# Substitutions in an antibody Fv against a bacterial lyase family protein

The target, a bacterial dimethylsulfoniopropionate lyase family protein: MKKDIKYSVEVKDGYAFKGVGGLVIRTIHPEVNGSDQLGMGVVYMYPGEELPPHSHFNEEAYFILSGEGYMTVDDEEIELKKNLSVYMPAESVHYTKNTGNEPLIFICALSPAPIAK

The starting antibody Fv: VH: QVQLQESGPGLVKPSETLSLTCTVSGGSMRGWTFSWIRQPPGKGLEWIGYINSDGNTNYNPSLKSRVTISVDTAKNQFSLNLNSVTAADTAVYYCAREVGRISNDIFIRNILDVWGQGTPVTVSS VL: DIVMTQSPLSLPVTPGEPASMSCRSSQSLLFSDDIYVLDWYLQKPGQSPQLLIYLASNRYSGVSDRFSGSGSGTNFTLKISRVEAEDVGVYYCMQYRQLPLTFGPGTKVDIK

Computed backbone of the complex, before any changes:
Amino acid sequence: MKKDIKYSVEVKDGYAFKGVGGLVIRTIHPEVNGSDQLGMGVVYMYPGEELPPHSHFNEEAYFILSGEGYMTVDDEEIELKKNLSVYMPAESVHYTKNTGNEPLIFICALSPAPIAK
Amino acid sequence: QVQLQESGPGLVKPSETLSLTCTVSGGSMRGWTFSWIRQPPGKGLEWIGYINSDGNTNYNPSLKSRVTISVDTAKNQFSLNLNSVTAADTAVYYCAREVGRISNDIFIRNILDVWGQGTPVTVSS
Amino acid sequence: DIVMTQSPLSLPVTPGEPASMSCRSSQSLLFSDDIYVLDWYLQKPGQSPQLLIYLASNRYSGVSDRFSGSGSGTNFTLKISRVEAEDVGVYYCMQYRQLPLTFGPGTKVDIK
């Protein structure tokens, strides 16, 4: 019997890795907390870092915790600021850049959870 | 919606330089990579090279000695110069935009999702 | 350079019938796991190429489910389950596993 679900995970206990656009700390994921479909983590993009234009099967959302940035989602331009939510439909093409002088910090959530390494 | 449009002379004399411009409309060049591709009459497609909005380029080795690709982000344009042309350079020239994919936490350079209409160029005396 | 070949070079079809074509690369297109950096483009008469299939088997947005891609390693197949008149054109495979990007010579699909 395996029912090892963690209902809460602190960022310090998440799975950290250097992602394409910055430091990713995965907290909600099948391999981290035992979630089924939902993925969530925190992303730290340092000044000048970017996620190049790309797509994936997952729908995705960001919530901006701090910093400044620029995004496009299917060619719609978005200026990132604290407390902004951004939705990326499945297969949308999106691009993200830290345009400020401080870290751009945001929550990312995906469904289904991304396939790890 | 983003659109790409090639422009330039349709006729170029042998030994001269072919100069083309691709104009991006309906969107920004920020963060994007763009390619030039050509197609000789009745033949297949040949990749010429790419440029990103920071000016970093990569060229097909078969053309590298004659090719320069440049970008002007203020005009939302990128350009192709092909030196010392011959009849073999007669083709339709396309510009295209690149999109990657993230899978298994890895970025994969992959597809040309938006293409221009193409502009025919003839090299002839 | 990775050399791409396609077979057949000419494919006459009858509307309503299935069609199949092949693409072969001189080197494996495997990037990692089961990801192959092989795409299929259709160039309809008088038009620029348009993307159909990416990473061997994924349909691009807006592409009919009549199109499917498969394959691995160096051998790839594009299938049309039921050909329509609008499917006429030249089908190119392209690899982006390494630079330079290279295209196959194309399979020209025509109505019989």
């Amino acid at each position: 019997m395996k029912k090892d679900i963690k209902y809460s995970v602190e960022v310090k206990d998440g799975y950290a890795f250097k992602g394409v656009g910055g430091l990713v700390i995965r907290t909600i994921h099948p391999e981290v907390n035992g979630s089924d479909q939902l993925g969530m983590g925190v992303v730290y993009m340092y000044p000048g870092e970017e996620l190049p234009p790309h797509s994936h099967f997952n729908e995705e959302a960001y919530f901006i915790l701090s910093g400044e940035g620029y995004m496009t989602v299917d060619d719609e331009e978005i200026e990132l600021k604290k407390n902004l939510s951004v939705y990326m439909p499945a297969e949308s093409v999106h691009y993200t850049k830290n345009t400020g002088n401080e870290p751009l910090i945001f929550i990312c959530a995906l469904s289904p959870a991304p396939i790890a390494k | 919606q983003v659109q790409l449009q090639e422009s330039g002379p349709g006729l170029v004399k042998p030994s001269e330089t072919l100069s083309l411009t691709c104009t991006v409309s309906g969107g920004s060049m920020r963060g994007w990579t763009f390619s030039w591709i050509r197609q000789p009459p009745g033949k297949g497609l040949e990749w010429i090279g790419y440029i990103n909005s920071d000016g970093n380029t990569n060229y097909n080795p078969s053309l590298k000695s004659r090719v320069t690709i440049s970008v002007d982000t203020a005009k939302n344009q990128f350009s192709l110069n092909l030196n010392s042309v011959t009849a073999a350079d007669t083709a339709v020239y396309y510009c295209a935009r690149e999109v990657g994919r993230i899978s298994n936490d890895i970025f994969i350079r992959n597809i040309l999702d938006v293409w221009g209409q193409g502009t025919p160029v003839t090299v002839s005396s | 350079d990775i050399v791409m070949t396609q077979s057949p070079l000419s494919l006459p079809v009858t509307p309503g019938e299935p069609a199949s074509m092949s693409c072969r690369s001189s080197q494996s297109l495997l990037f990692s796991d089961d990801i192959y950096v092989l795409d299929w483009y259709l160039q309809k008469p008088g038009q620029s190429p348009q993307l159909l299939i990416y990473l061997a088997s994924n349909r691009y947005s807006g592409v009919s489910d009549r199109f499917s891609g498969s394959g691995s390693g160096t051998n790839f197949t594009l299938k049309i389950s039921r050909v329509e008149a609008e499917d006429v054109g030249v089908y190119y495979c392209m690899q982006y596993r390494q630079l330079p990007l290279t295209f196959g010579p194309g399979t020209k699909v025509d109505i019989k």

The site combines target strands and loops, including Pro52 to His56, Val20, Tyr70, Val93, Tyr95 and the acidic Asp75, Glu77 and Glu91. The antibody meets it mainly through CDR-H1 and CDR-H3. HC and LC mark heavy and light chain residues, numbered sequentially along each chain rather than by an antibody scheme; unmarked residues are the target's. All structures and binding effects here are computed, not measured. Each mutant is built from and compared with the baseline, the best design so far.

## CDR-H1 and the charged residues of CDR-H3

HC Ser28Thr adds a methyl group to a CDR-H1 serine that brushes Tyr70 and Glu77. Predicted affinity roughly matches the baseline, so the serine stays. Threonine adds only a glancing contact with Thr72, probably too little to matter.

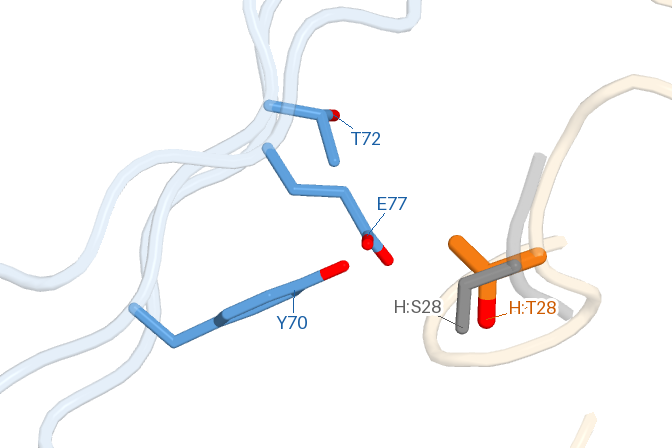
HC Ser28Thr, with the old side chain gray, the new one orange, and target Tyr70, Thr72 and Glu77 blue. Throughout, dashed lines are the polar contacts of just the one model drawn; only those that persist from model to model count as bonds in the text.

HC Asp105Gly removes a CDR-H3 side chain that rests on Phe17 and forms a salt bridge with Arg26. In the model, this looks like a worse binder than the baseline. Glycine only grazes Phe17 and cannot pair with Arg26, and a new salt bridge from LC Asp33 to Lys117 apparently does not compensate.

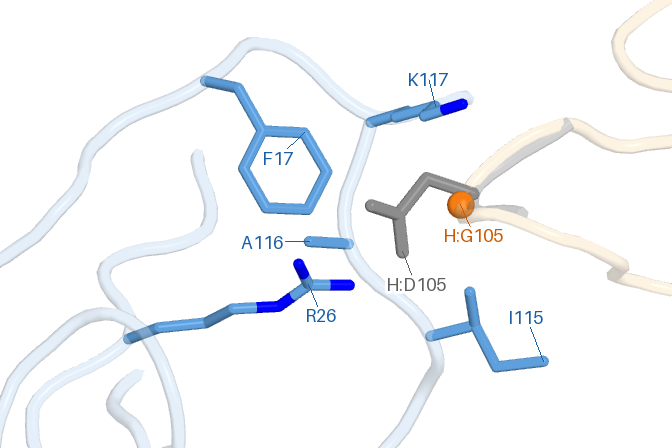
HC Asp105Gly with target Phe17, Arg26 and Lys117.

HC Arg101Thr replaces a CDR-H3 arginine that lies against His56 and pairs with Glu91. Once it is made, the binder is expected to grip about as tightly as the baseline, which stands. Threonine merely skims His54 and Ser55, so the salt bridge seems worth little, as is common when water competes for both charges.

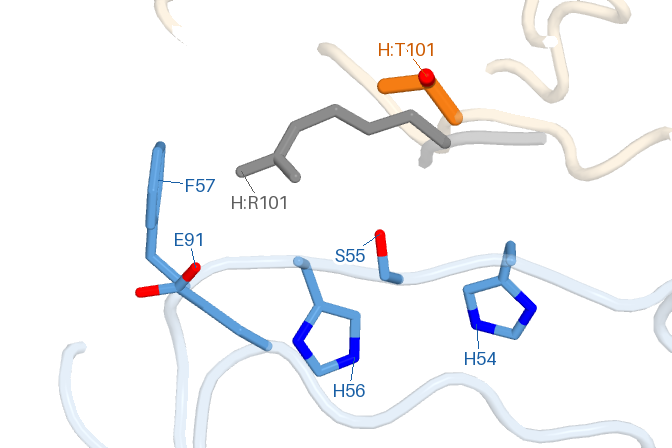
HC Arg101Thr with target His54, Ser55, His56 and Glu91.

HC Gly31Ala adds a side chain where CDR-H1 passes close to Glu50, Pro53 and Tyr95. It makes predicted binding weaker. The methyl group settles against Tyr95, so lost packing is not the explanation; the loop may need glycine's small size or backbone freedom.

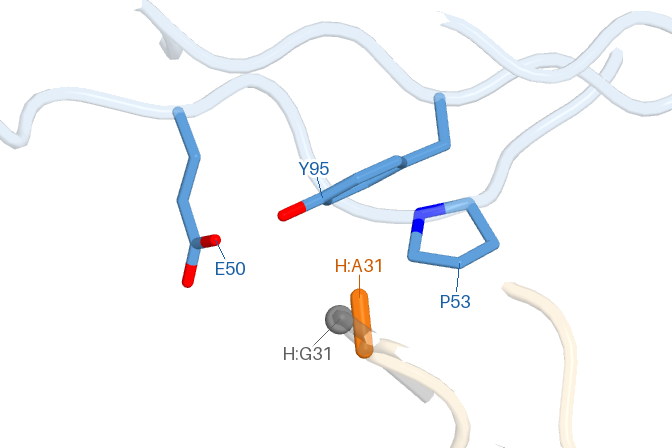
HC Gly31Ala with target Glu50, Pro53 and Tyr95.

HC Trp32Phe shrinks the CDR-H1 ring that sits on Pro53 and Val93. Predicted affinity rises, and this mutant becomes the baseline. Phenylalanine keeps both contacts, while hydrogen bonds appear from the HC Val2 backbone to Asp75 and from HC Arg101 to the Ser55 backbone. The smaller ring may cover this nonpolar patch while letting its surroundings fit more closely.

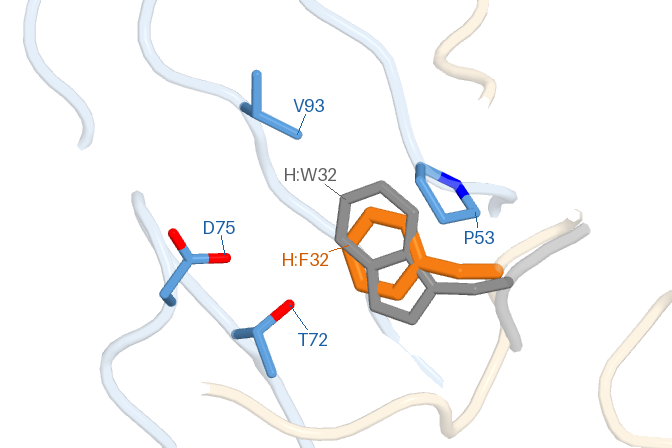
HC Trp32Phe with target Pro53, Thr72, Asp75 and Val93.

HC Gly26Ser, HC Gly31Ser and HC Phe107Leu come together. The first glycine lightly touches Asp75 and the second Pro53 and Tyr95, while the CDR-H3 phenylalanine lies across Val20, Pro52 and His54. The modelled mutant looks like a far worse binder than the baseline. HC Ser31 gains packing and hydrogen bonds to Glu50 and Tyr95, HC Ser26 adds little, and HC Leu107 loses His54. Losing either the ring or HC Gly31 could be costly, but the effects cannot be separated.

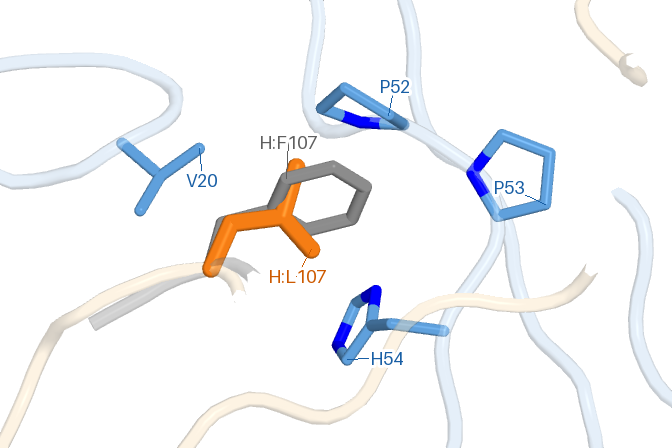
HC Phe107Leu with target Val20, Pro52, Pro53 and His54.

## Around target Val93 and Glu91

HC Asp113Tyr changes a residue at the base of CDR-H3 that only just reaches Val93. The binder is predicted to hold on about as tightly as before, and the substitution is not kept. Tyrosine packs against Val93, but contacts from HC Val2 to Asp75 and HC Ile106 to Lys117 disappear, perhaps cancelling the gain.

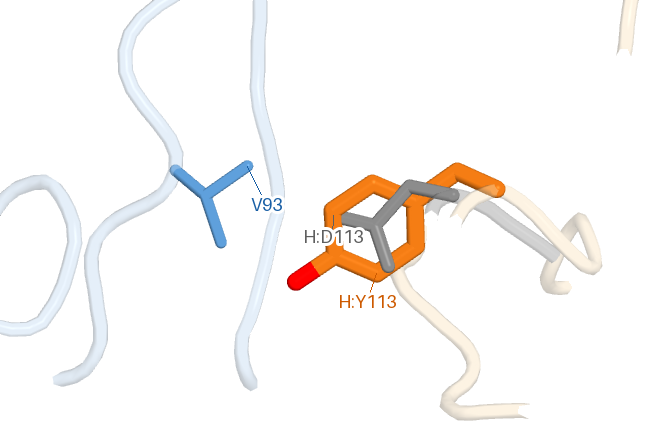
HC Asp113Tyr with target Val93.

LC Tyr54Asp replaces a framework tyrosine that hydrogen bonds to Glu91. It makes computed binding stronger and joins HC Trp32Phe in the baseline. The aspartate has no lasting target contact, but LC Ser61 now meets Glu91, and HC Val99 shifts from His54 to Pro53. The benefit is probably indirect, with removal of the bulky ring letting the Fv seat differently.

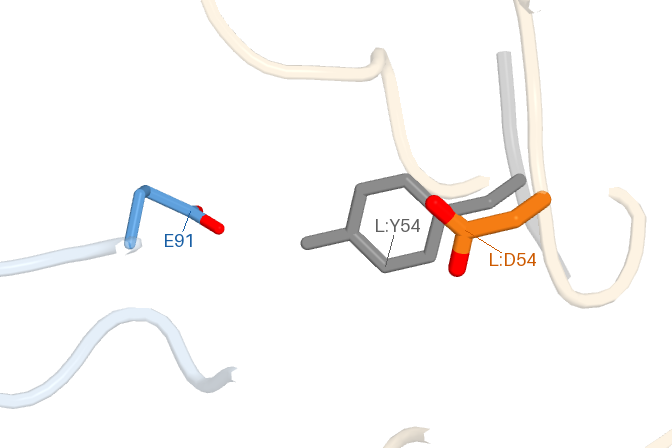
LC Tyr54Asp with target Glu91.

HC Phe32Trp puts tryptophan back in place of the ring on Pro53 and Val93. Predicted affinity falls relative to the baseline. Tryptophan touches the same pair, but the HC Val2 hydrogen bond to Asp75 and the LC Ser61 contact with Glu91 are lost. This again suggests that the larger ring hinders the fit elsewhere.

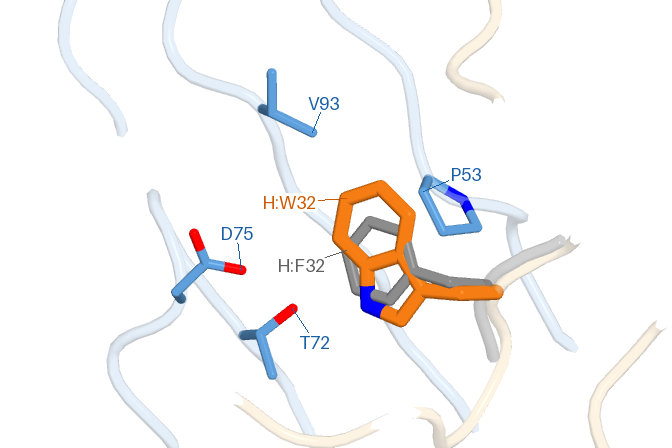
HC Phe32Trp with target Pro53, Thr72, Asp75 and Val93.

HC Asp113Tyr is tried again, now alongside LC Asp54, with the old side chain still at the edge of Val93. The prediction looks neither better nor worse, so the baseline is unchanged. Tyrosine again rests on Val93 while HC Val2 loses its hydrogen bond to Asp75, apparently an even trade.

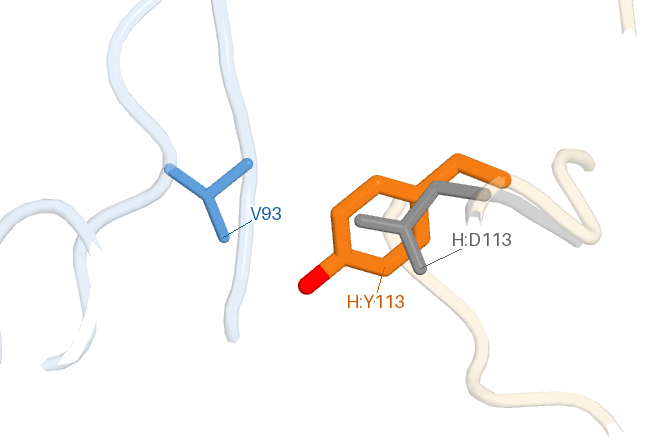
HC Asp113Tyr beside target Val93.

## The Tyr70 and Val20 sides of the site

HC Arg30Ile, HC Arg101Tyr and HC Asp113Tyr are combined. In the baseline, HC Arg30 of CDR-H1 leans on Tyr70, HC Arg101 bonds to Ser55 and Glu91, and HC Asp113 grazes Val93. With these changes, the binder is expected to grip more loosely. Isoleucine contacts Tyr70 and Tyr95, and HC Tyr113 covers Val93, but HC Tyr101 loses the polar bonds and HC Phe107 leaves His54. More nonpolar contact does not seem sufficient here.

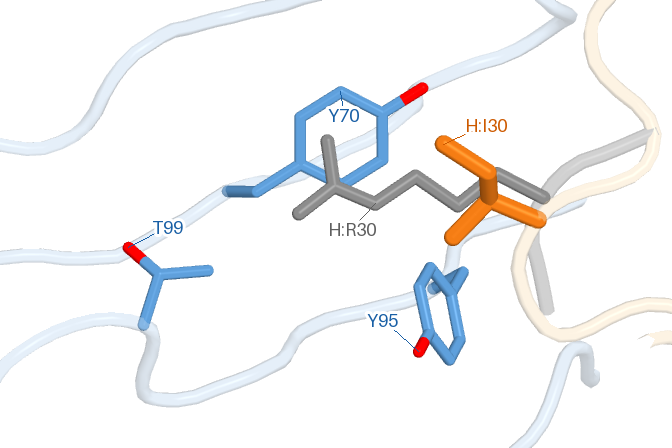
HC Arg30Ile with target Tyr70, Tyr95 and Thr99.

HC Arg30Ile and HC Asp113Tyr next come with HC Ser103Leu, at a CDR-H3 serine with no persistent target contact. Together they make predicted binding weaker. Isoleucine and tyrosine pack as before, and leucine just reaches Phe57. Since HC Asp113Tyr is neutral alone, the shared HC Arg30Ile is a reasonable suspect, although no mutant isolates it. Arginine may suit a surface with nearby acids better.

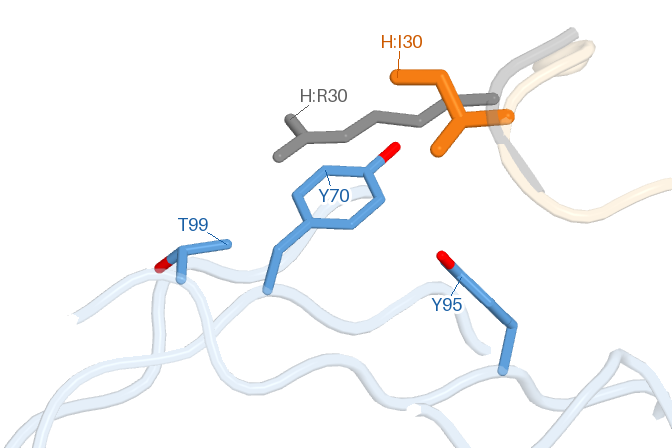
HC Arg30Ile beside target Tyr70, Tyr95 and Thr99.

HC Arg101Tyr, HC Asn104Asp and HC Phe107Tyr all alter CDR-H3. The arginine bonds to Ser55 and Glu91, the asparagine brushes Ile115 and Lys117, and the phenylalanine covers Val20, Pro52 and His54. Computed affinity is about level with the baseline, which is retained. HC Asp104 gains Phe17 packing, a backbone hydrogen bond with Val20 and a salt bridge with Arg26. Losses probably offset this: the arginine's bonds, the ring's His54 contact, HC Asp105 packing against Phe17, and the backbone bond from HC Gly100 to Ser55.

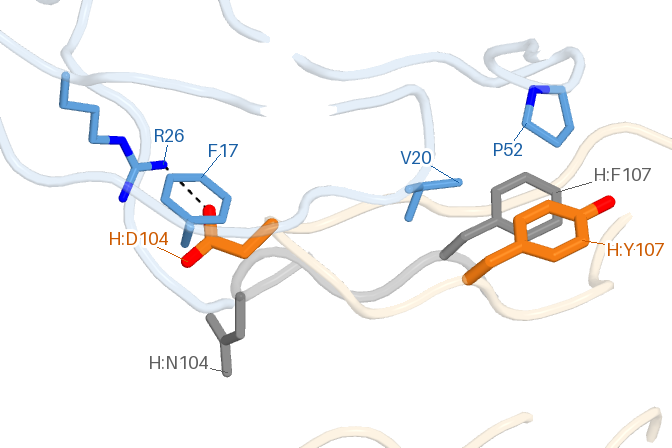
HC Asn104Asp and HC Phe107Tyr, with the old binder laid onto the new pose, beside target Phe17, Val20, Arg26 and Pro52.

HC Gly27Ser, HC Arg30Pro and HC Phe107Tyr change a glycine bordering Asp75, the arginine on Tyr70 and the ring on Val20, Pro52 and His54. This looks like a much worse binder in the model. Proline gives up Tyr70, and Asp75 loses both HC Val2 and its salt bridge with HC Arg97. Tyrosine keeps the ring's contacts and adds a hydrogen bond to the Pro53 backbone, so a distorted CDR-H1 seems the likelier cause.

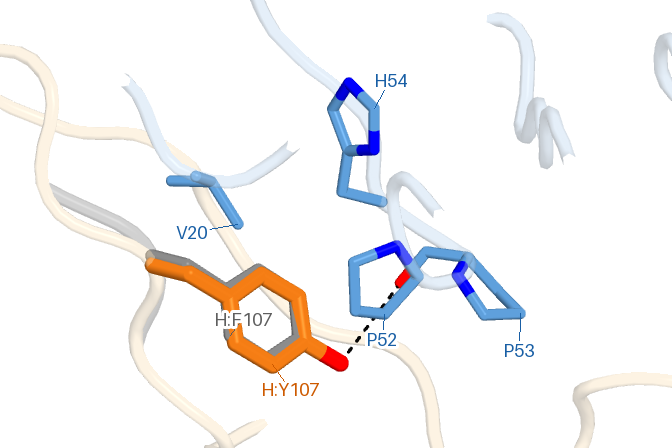
HC Phe107Tyr with target Val20, Pro52, Pro53 and His54.

HC Ser28Glu replaces the serine beside Tyr70 and Glu77. Once it is made, the binder is predicted to grip far more loosely. Glutamate presses against Glu77, and HC Phe107 loses Pro52 and His54. Since neutral threonine is tolerated here, charge repulsion is the likely reason, perhaps compounded by length.

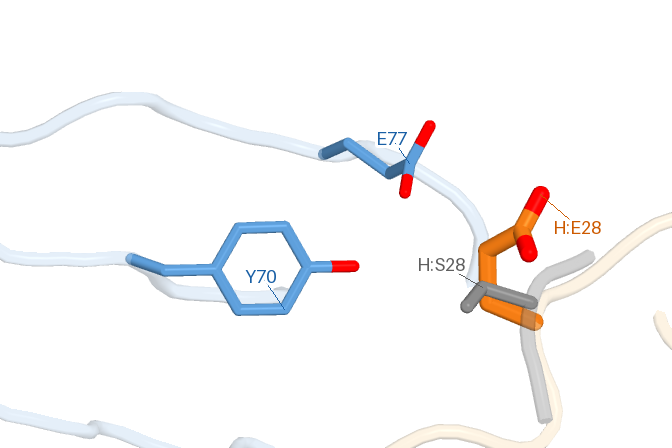
HC Ser28Glu with target Tyr70 and Glu77.

HC Ile106Val, HC Asn110Gly and HC Asp113Tyr are made together in CDR-H3. The isoleucine lies against Lys117, the asparagine has no stable target contact, and the aspartate skims Val93. The combination makes predicted binding stronger and becomes the baseline. Valine lightly touches Val20, glycine stays off the target, and tyrosine sits on Val93. HC Val99 returns from Pro53 to His54, HC Arg101 regains the Ser55 backbone, and HC Val2 leaves Asp75. Tyrosine alone is neutral, so one or both smaller residues probably contribute, possibly by letting the loop relax.

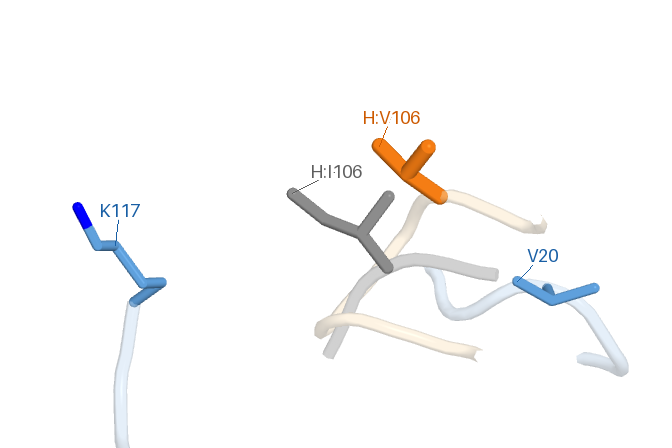
HC Ile106Val with target Val20 and Lys117.

## The whole interface

The best design carries HC Trp32Phe, HC Ile106Val, HC Asn110Gly, HC Asp113Tyr and LC Tyr54Asp. It is predicted to bind far better than the starting Fv, and its interface is modelled with confidence.

Its sequence: VH: QVQLQESGPGLVKPSETLSLTCTVSGGSMRGFTFSWIRQPPGKGLEWIGYINSDGNTNYNPSLKSRVTISVDTAKNQFSLNLNSVTAADTAVYYCAREVGRISNDVFIRGILYVWGQGTPVTVSS VL: DIVMTQSPLSLPVTPGEPASMSCRSSQSLLFSDDIYVLDWYLQKPGQSPQLLIDLASNRYSGVSDRFSGSGSGTNFTLKISRVEAEDVGVYYCMQYRQLPLTFGPGTKVDIK

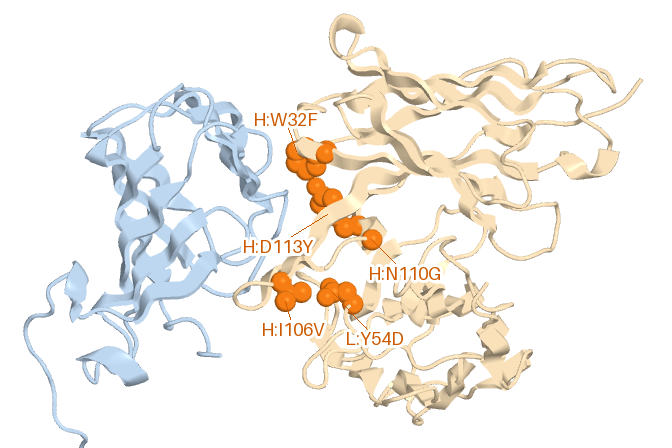
The final complex, with the target pale blue, the binder pale orange and side chains that differ from the start as orange spheres.

The predictions favor a CDR-H3 that pairs the HC Gly100 backbone with Pro53 and Ser55 and surrounds it with nonpolar side chains. HC Val99 covers His54 and Val93, HC Ile102 covers Val20 and His54, and the ring of HC Phe107 covers Val20 and Pro52. HC Arg97 supplies a positive charge for Asp75. In CDR-H1, they favor phenylalanine over tryptophan at HC 32, glycine at HC 31, a small neutral residue at HC 28 and probably arginine at HC 30.

They also prefer aspartate to tyrosine at LC 54, while HC Tyr113 is part of a gain only alongside HC Val106 and HC Gly110. HC 101 tolerates losing its charge. HC Asp105 is preferred to glycine, although it is not among the final design's main contacts. The changes to avoid, on these predictions, are an acid facing Glu77, extra bulk at HC 31 or HC 32, and CDR-H1 substitutions that cost the Asp75 salt bridge.